# Mutating a minibinder against the Filarioidea transmembrane protein 256 homolog

Target: LDRTIIVMDYLISFMDSVCPPKSSRTTMSSKSINMSLNFMKETHLIRLAGFSGALAISLGAYGAHVLRESGNTDERRVRSFETGNRYHLIHSATLFFANKARFPWLTVSLLLSGMAIFSGTLYHYSITGKDSLRKYTPIGGVMYILAWLSFLL

Starting binder: MSLSELVRRVRRRLRRRFRGLSPEEQGEAGFALTAEGVARLADPADREPDSPPWRFLENAFVP

Here is the predicted structure of the unmutated complex.
């Protein structure tokens, strides 16, 4: 299976579930394939960036209420959450410009991997207290750095 | 080698790799390059955990 199509299908399914349409099961044929092939048009990138940004803001509100109200005084966990959230939001905004890169798919892949690895491992640590995944955080940071550098190509 | 020459070489190599690809194939190439990079950085056999460059990256990204 094409990994790009799978990721796009997951995102498209989520957007459809926010709006309550009862679509036919047979509408997934040729039209779904054509929509998947056109996913990286500017409209789809804007929707991806918007979803990611909304998620980042929602998680920020979660962190402000849950981590602080629970009386968690572990400064490292709070700081890790804030750092991961800040980078998640910044790079969600950066996604709006990925189609301007000379190699848009590379830039998008680097940004998404950075958000998944850097912000994801920091969220995991801050929420669960387990640091089993923190050793992977620098890899996400490198993906972010490469994403920004890819705009210079 | 200068920064501008490095950028030019990287641009040229990537342009070759993406040349003639459909949008779907460009997506596959972009994700494959990224996945290869992640795999190499995560492979313990390919990195030295006590090496100064790796320890610097850990310190720079861990708050």
């Amino acid at each position: 299976l094409d990994r790009t199509i799978i990721v796009m299908d997951y995102l498209i399914s989520f957007m459809d579930s926010v709006c309550p349409p009862k679509s036919s099961r047979t509408t997934m044929s040729s039209k779904s394939i054509n929509m998947s092939l056109n996913f990286m048009k500017e409209t789809h990138l804007i929707r991806l960036a918007g979803f990611s940004g909304a998620l980042a803001i929602s998680l920020g509100a979660y962190g402000a209420h849950v981590l602080r109200e629970s009386g968690n005084t572990d400064e490292r966990r709070v700081r890790s959450f804030e750092t991961g959230n800040r980078y998640h939001l910044i790079h969600s905004a950066t996604l709006f410009f990925a189609n301007k890169a000379r190699f848009p798919w590379l830039t998008v892949s680097l940004l998404l991997s950075g958000m998944a690895i850097f912000s994801g491992t920091l969220y995991h640590y801050s929420i669960t207290g387990k640091d089993s995944l923190r050793k992977y955080t620098p890899i996400g940071g490198v993906m972010y750095i490469l994403a920004w550098l890819s705009f210079l190509l | 080698m200068s920064l501008s020459e490095l950028v030019r070489r990287v641009r040229r190599r990537l342009r070759r790799r993406f040349r003639g690809l459909s949008p779907e194939e460009q997506g596959e190439a972009g994700f494959a390059l990224t996945a290869e990079g992640v795999a190499r950085l995560a492979d313990p056999a390919d990195r030295e955990p006590d090496s100064p460059p790796w320890r610097f990256l850990e310190n720079a990204f861990v708050p």

Every structure and binding outcome here is a computational prediction, not a measurement.

## Round 1: aspartate in place of Arg11, histidine for Phe31, glutamate for Thr34

Q: The starting binder is our first reference. Its Arg11 (helix 1) touches target Arg102 and Leu153; its Phe31 and Thr34 (helix 2) share target Ser109. Does predicted affinity rise or fall?

A: It falls sharply, leaving no reliable pose. Burying charge at binder position 34, beside target Leu110, may contribute.

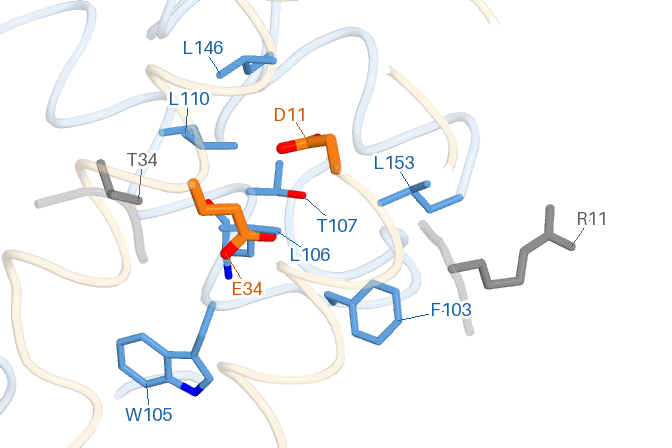
Asp11 and Glu34 overlaid on the earlier pose near target Leu110 and Leu153, with old side chains gray, new ones orange and target residues blue. Throughout, dashed lines are the polar contacts of just the one model drawn; the text counts only contacts that most of the models share.

## Round 2: alanine in place of Gly27, valine for Thr34, phenylalanine for Pro44

Q: On helix 2, Gly27 grazes target Trp105, Thr34 meets target Ser109 and Leu110, and Pro44 lacks steady contact. Is the predicted effect enhancing, neutral or detrimental?

A: Strongly enhancing; this becomes the reference. Ala27 packs against Trp105, Val34 keeps threonine's partners, and Phe44 stays unengaged. Valine trades a hydroxyl for a methyl, plausibly suiting Leu110, though no mutation is tested alone.

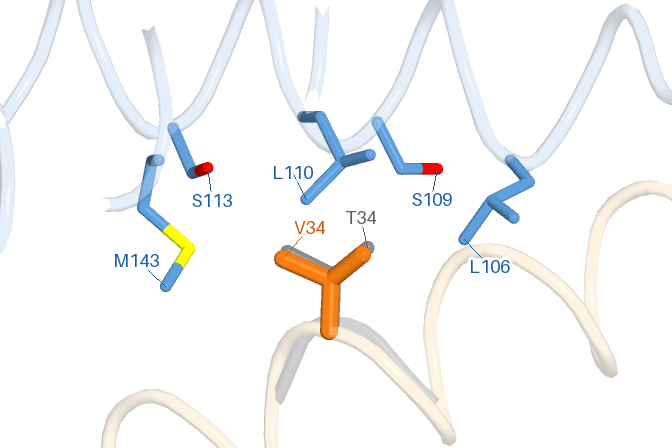
Valine in place of Thr34 beside target Ser109 and Leu110, with the old binder overlaid on the new pose.

## Round 3: methionine in place of Leu41, proline for Leu57, glutamine for Pro63

Q: Leu41 (helix 2) touches target Ile139, Leu57 (helix 3) target Pro138 and Val142, and terminal Pro63 target Arg76, Ser80, Thr83 and Leu122. True or false: the variant should outperform the reference.

A: False; it is predicted to underperform badly, in a shifted pose. Met41 adds Val142, but positions 57 and 63 disengage. Proline probably disrupts helix 3.

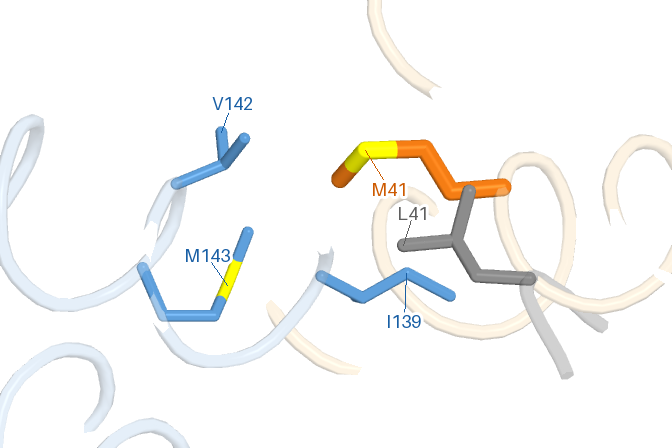
Methionine in place of Leu41, near target Ile139 and Val142.

## Round 4: alanine in place of Val7, glutamine for Arg15, alanine for Leu21

Q: On helix 1, Val7 touches target Leu153, and Arg15 target Phe103, near positive Arg102. Loop residue Leu21 has no steady partner. Is predicted affinity gained or lost?

A: Lost. Gln15 removes the like-charge pairing, but Ala7 only brushes Leu153, and binder Arg11 loses its hydrogen bond there. Lost packing may outweigh the relief.

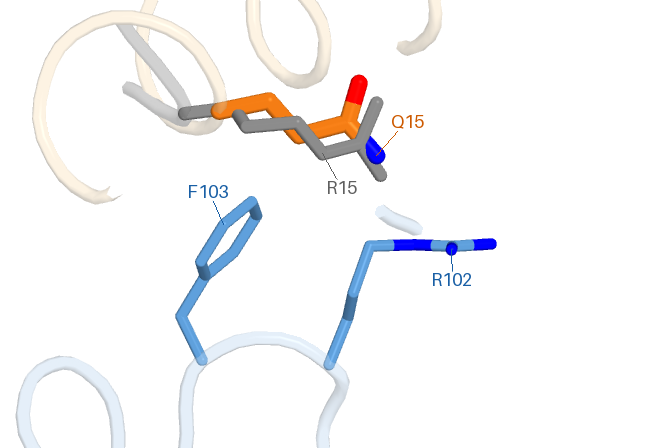
Glutamine in place of Arg15, near target Arg102 and Phe103.

## Round 5: leucine in place of Ser22, isoleucine for Leu41, tyrosine for Val62

Q: Loop residue Ser22 grazes target Thr26, Leu41 touches target Ile139, and Val62, in the tail, target Thr137 and Pro138. How would you classify the predicted effect?

A: Severely detrimental. No trustworthy pose emerges, so contacts cannot identify the cause.

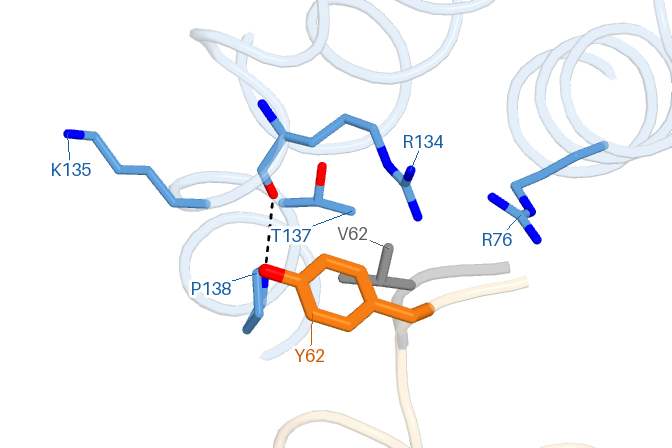
Tyrosine in place of Val62, near target Thr137 and Pro138.

## Round 6: glutamate in place of Leu6, lysine for Phe18, isoleucine for Ala45

Q: On helix 1, Leu6 touches target Met8 and Phe18 target Phe103; Ala45 (helix 2) skims target Lys135. True or false: this should beat the reference.

A: False; predicted binding is far poorer, without a dependable pose. Charging two hydrophobic contacts is a plausible cause.

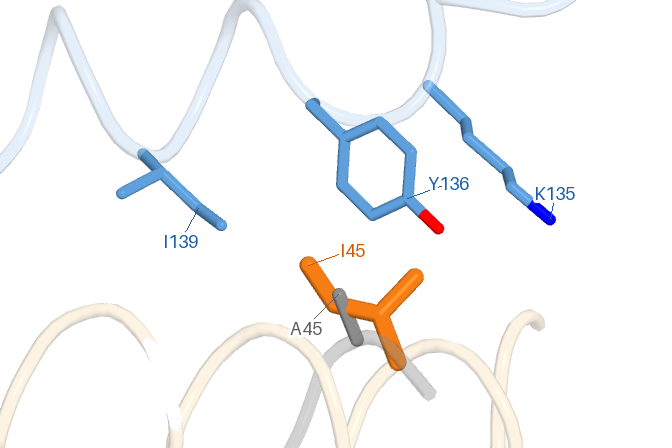
Isoleucine in place of Ala45, near target Lys135 and Tyr136.

## Round 7: methionine in place of Leu21, glutamine for Leu33, valine for Ala45

Q: Leu21 is unengaged, Leu33 (helix 2) rests on target Phe14 and Met15, and Ala45 skims target Lys135. Does modelled affinity rise or fall?

A: It falls steeply, and the pose moves. Val45 packs against target Lys135, Tyr136 and Ile139, but polar Gln33 abandons leucine's hydrophobic partners, perhaps the greater cost.

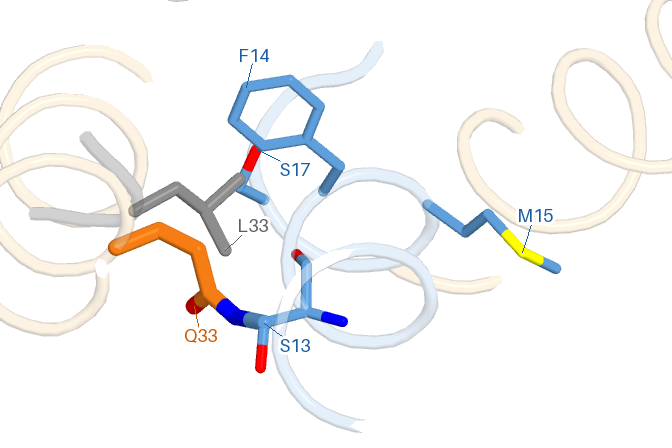
Glutamine in place of Leu33, near target Phe14, Met15 and Ser17.

## Round 8: methionine in place of Leu14 and Gln26, aspartate for Glu36

Q: Leu14 (helix 1) touches target Met15, Phe103 and Leu106. On helix 2, Gln26 grazes target Trp105 and Glu36 meets target Phe14 and Val18. Is the prediction enhancing, neutral or detrimental?

A: About neutral, so the reference stays. Met14 retains Phe103 and Leu106, Met26 still grazes, and Asp36 disengages. The lost contacts appear dispensable.

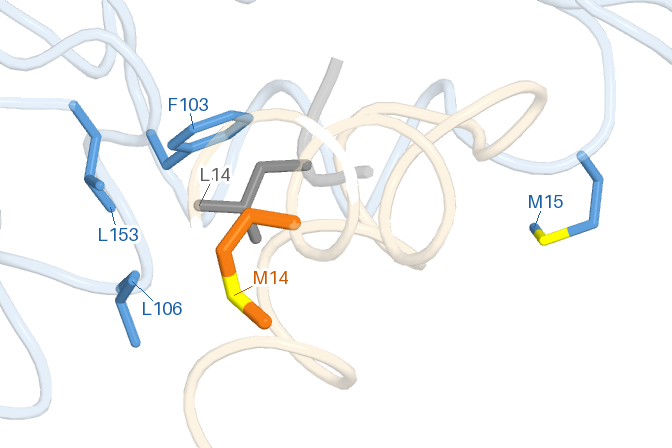
Methionine in place of Leu14, near target Phe103 and Leu106.

## Round 9: proline in place of Leu14, alanine for Arg40, tyrosine for Phe61

Q: Leu14 touches target Phe103 and Leu106, Arg40 (helix 2) target Phe14, and Phe61 (helix 3) target Phe118, Pro138, Gly141 and Ile145. True or false: this should outperform the reference.

A: False; it is predicted to trail far behind, with no credible pose. Proline may break helix 1, and tyrosine's hydroxyl may suit nonpolar surroundings poorly.

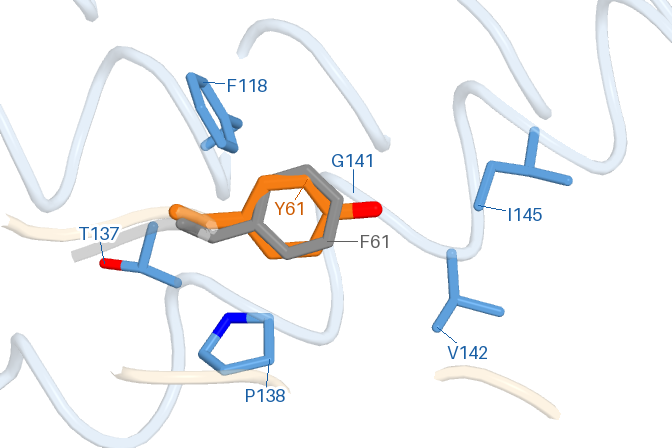
Tyrosine in place of Phe61, near target Phe118 and Ile145.

## Round 10: alanine in place of Glu28 and Gly30, leucine for Pro53

Q: Gly30 (helix 2) lightly touches target Trp105, Leu106 and Ser109; Glu28 (helix 2) and Pro53 (helix 3) lack steady partners. Is predicted affinity gained or lost?

A: Gained, giving a new reference. Ala30 packs against Trp105 and Leu106, and binder Trp54 hydrogen-bonds to target Lys135's backbone. Ala28 and Leu53 remain unengaged. Snugger packing and steadier helices may both contribute.

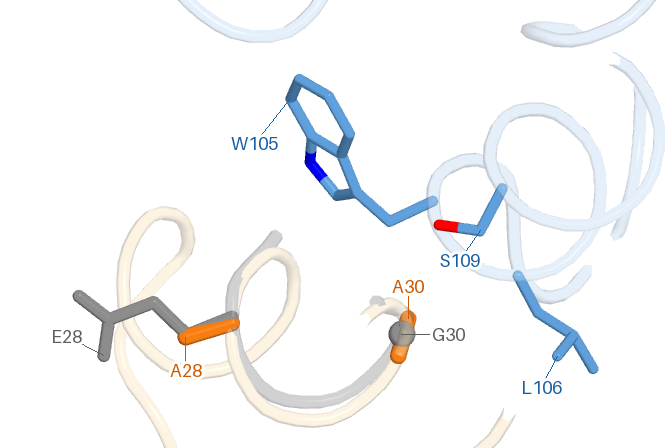
Alanine in place of Gly30 and Glu28, with target Trp105 and Leu106.

## Round 11: tryptophan in place of Val34, glutamate for Ala45 and Val62

Q: Val34 touches target Ser109 and Leu110, Ala45 target Tyr136, and Val62 target Thr137 and Pro138. How would you classify the predicted effect?

A: Strongly detrimental, with no reliable pose. Tryptophan probably overfills valine's space, and both glutamates put charge at packing sites.

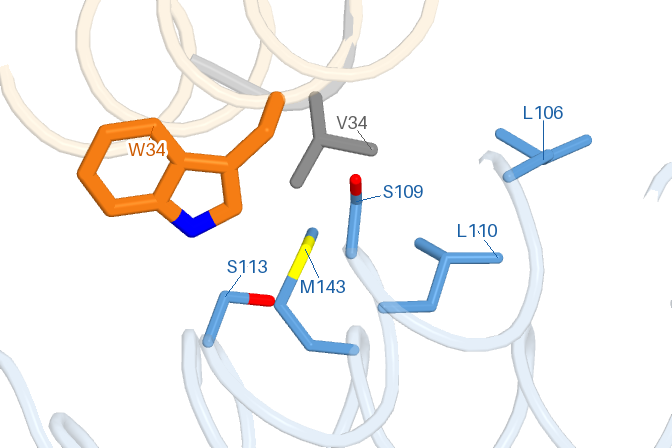
Tryptophan in place of Val34, overlaid on the earlier pose near target Ser109 and Leu110.

## Round 12: aspartate in place of Glu24, phenylalanine for Val34, glycine for Pro63

Q: Glu24 (helix 2) is unengaged, Val34 meets target Ser109 and Leu110, and Pro63 target Ser80, Thr83 and Leu122. True or false: this should beat the reference.

A: False; the prediction is much worse and the pose uncertain. Another ring may crowd position 34, while glycine lacks proline's packing surface.

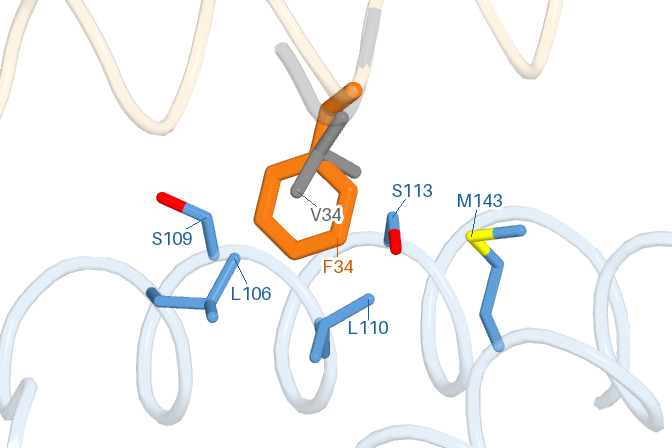
Phenylalanine in place of Val34, overlaid on the earlier pose near target Ser109 and Leu110.

## Round 13: lysine in place of Arg11, alanine for Glu24, glutamine for Pro63

Q: Arg11 touches target Arg102 and Phe103 and hydrogen-bonds to target Leu153's backbone. Glu24 is free, while Pro63's backbone bonds to target Arg76. Does predicted affinity rise or fall?

A: It falls. Lys11 keeps the like-charge pairing without the hydrogen bond, and Gln63 merely brushes target Arg79. Either loss could matter.

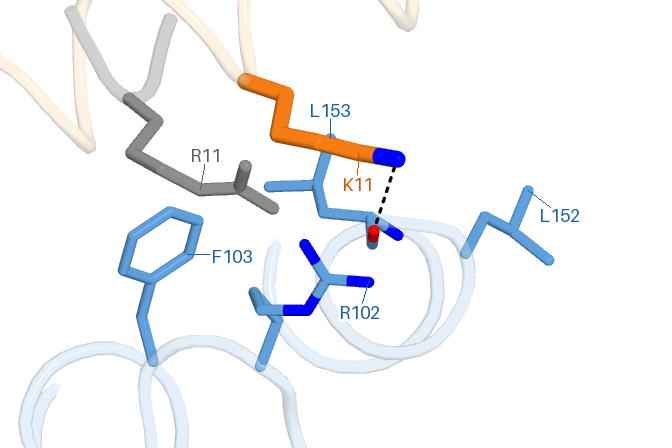
Lysine in place of Arg11, near target Arg102 and Leu153.

## Round 14: leucine in place of Arg11, aspartate for Gln26 and Glu58

Q: Arg11 bonds to target Leu153, Gln26 grazes target Trp105, and Glu58 (helix 3) skims target Lys135 and Pro138. Is the prediction enhancing, neutral or detrimental?

A: Heavily detrimental. The pose shifts, and although Leu11 touches Leu153, binder Val7 and Val10 leave it. Arginine's hydrogen bond may help position helix 1.

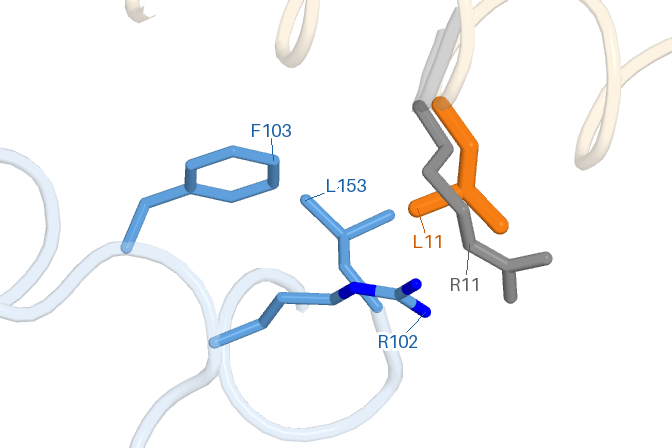
Leucine in place of Arg11 near target Leu153, with the old binder overlaid on the new pose.

## Round 15: methionine in place of Leu41, tryptophan for Glu58, aspartate for Pro63

Q: Leu41 touches target Ile139, Glu58 skims target Lys135, and Pro63 nestles against target Ser80, Thr83 and Leu122. True or false: this should outperform the reference.

A: False; it is predicted to underperform greatly. Met41 adds target Val142 and Trp58 packs against target Arg134 and Lys135, but Asp63 disengages. The additions apparently cannot compensate.

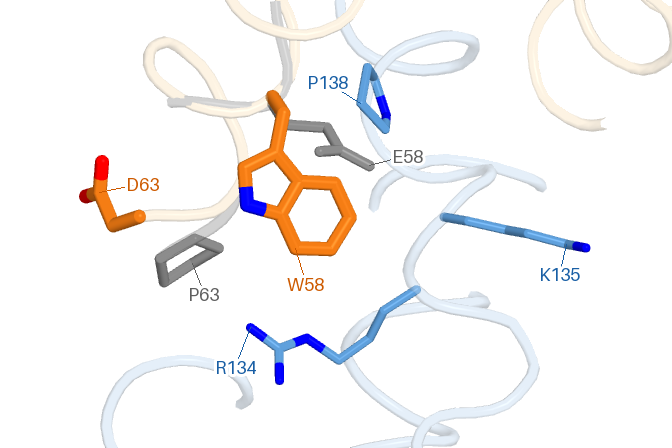
Asp63 and Trp58 with target Arg134 and Lys135, the old binder overlaid on the new pose.

## Round 16: tyrosine in place of Arg11, phenylalanine for Leu41, tryptophan for Phe61

Q: Arg11 bonds to target Leu153, Leu41 touches target Ile139, and Phe61 lies between target Phe118 and Ile145. Is modelled affinity gained or lost?

A: Much is lost. Tyr11 bonds to target Leu149's backbone, Phe41 adds target Val142 and Met143, and Trp61 trades Ile145 for target Tyr87. The pose shifts, suggesting that the added bulk displaces existing packing.

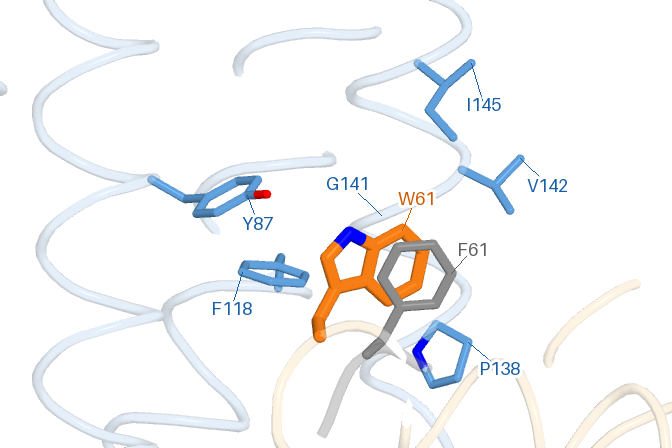
Tryptophan in place of Phe61 near target Tyr87 and Phe118, with the old binder overlaid on the new pose.

## Round 17: methionine in place of Glu24, histidine for Phe61, tyrosine for Val62

Q: Glu24 is free, Phe61 touches target Phe118, Pro138, Gly141 and Ile145, and Val62 target Thr137 and Pro138. How would you classify the predicted effect?

A: Detrimental. His61 keeps only Phe118 and Gly141, Tyr62 turns to target Arg134, and binder Pro63 loses its packing. This end seems to need a close, nonpolar fit.

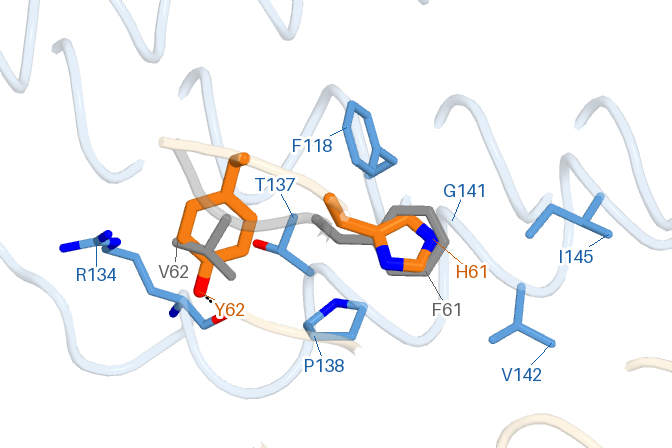
His61 and Tyr62, near target Phe118, Arg134 and Pro138.

## Round 18: histidine in place of Phe31, leucine for Val38, methionine for Leu57

Q: Phe31 grazes target Ser109, Val38 (helix 2) touches target Ile117, Ile139 and Met143, and Leu57 target Pro138. True or false: this should beat the reference.

A: False; it is predicted to underperform. His31 hydrogen-bonds to Ser109, Met57 keeps Pro138, and Leu38 exchanges Ile139 for target Met8. These contacts offer no clear explanation.

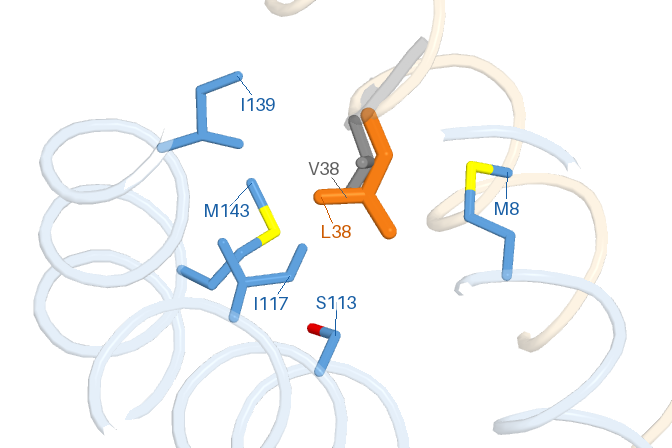
Leucine in place of Val38 near target Ile117 and Ile139, with the old binder overlaid on the new pose.

## Round 19: phenylalanine in place of Ala27, serine for Ala30, aspartate for Pro63

Q: Both alanines touch target Trp105, and Pro63 meets target Arg76, Ser80, Thr83 and Leu122. Does predicted affinity rise or fall?

A: It falls. Phe27 keeps Trp105, Ser30 hydrogen-bonds to target Leu106's backbone, and Asp63 forms a salt bridge with Arg76. These bonds may not repay proline's lost packing.

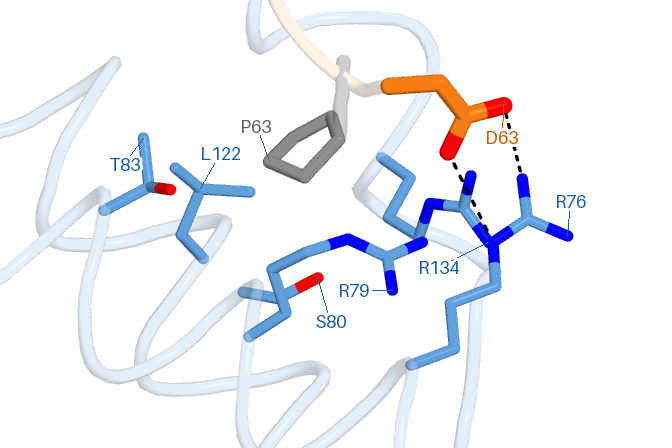
Aspartate in place of Pro63, near target Arg76, Ser80 and Thr83.

## What the target wants

The best design comes from round 10. It carries Ala27, Ala28, Ala30, Val34, Phe44 and Leu53, and is predicted to bind far better than the start.

Final binder: MSLSELVRRVRRRLRRRFRGLSPEEQAAAAFALVAEGVARLADFADREPDSPLWRFLENAFVP

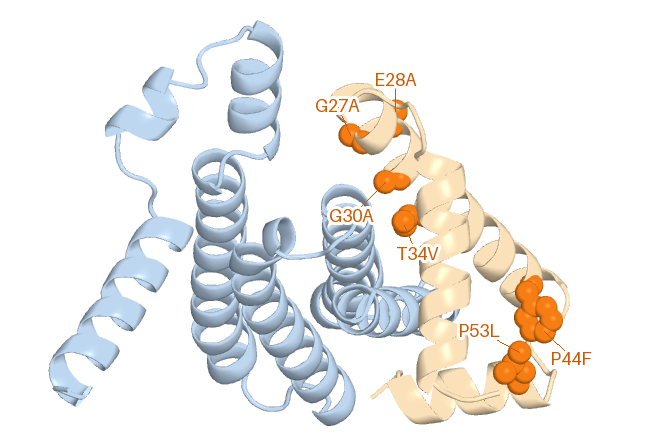
The final complex, with target pale blue, binder pale orange and changed side chains as orange spheres.

Since mutations always come in threes, preferences at single positions are inferences. On helix 1, the predictions favor hydrophobic residues at 7, 10, 14 and 18 against target Leu153, Phe103 and Leu106. They also favor Arg11, bonded to Leu153's backbone, despite nearby target Arg102.

On helix 2, they favor small nonpolar side chains: Ala27 and Ala30 against target Trp105, Val34 against target Ser109 and Leu110, and Val38 against target Ile117, Ile139 and Met143. Leu41 also meets Ile139, and Asp46, never varied, pairs with target Lys135.

Toward the tail, they favor keeping Trp54, Leu57, Phe61 and Val62 around target Pro138, and Pro63 against target Ser80, Thr83 and Leu122. Every variant replacing Phe61 or Pro63 is predicted to bind worse.

The predictions disfavor rings or charge at position 34, charges in place of hydrophobic contacts, new prolines within helices, and extra contacts gained at the expense of the existing fit.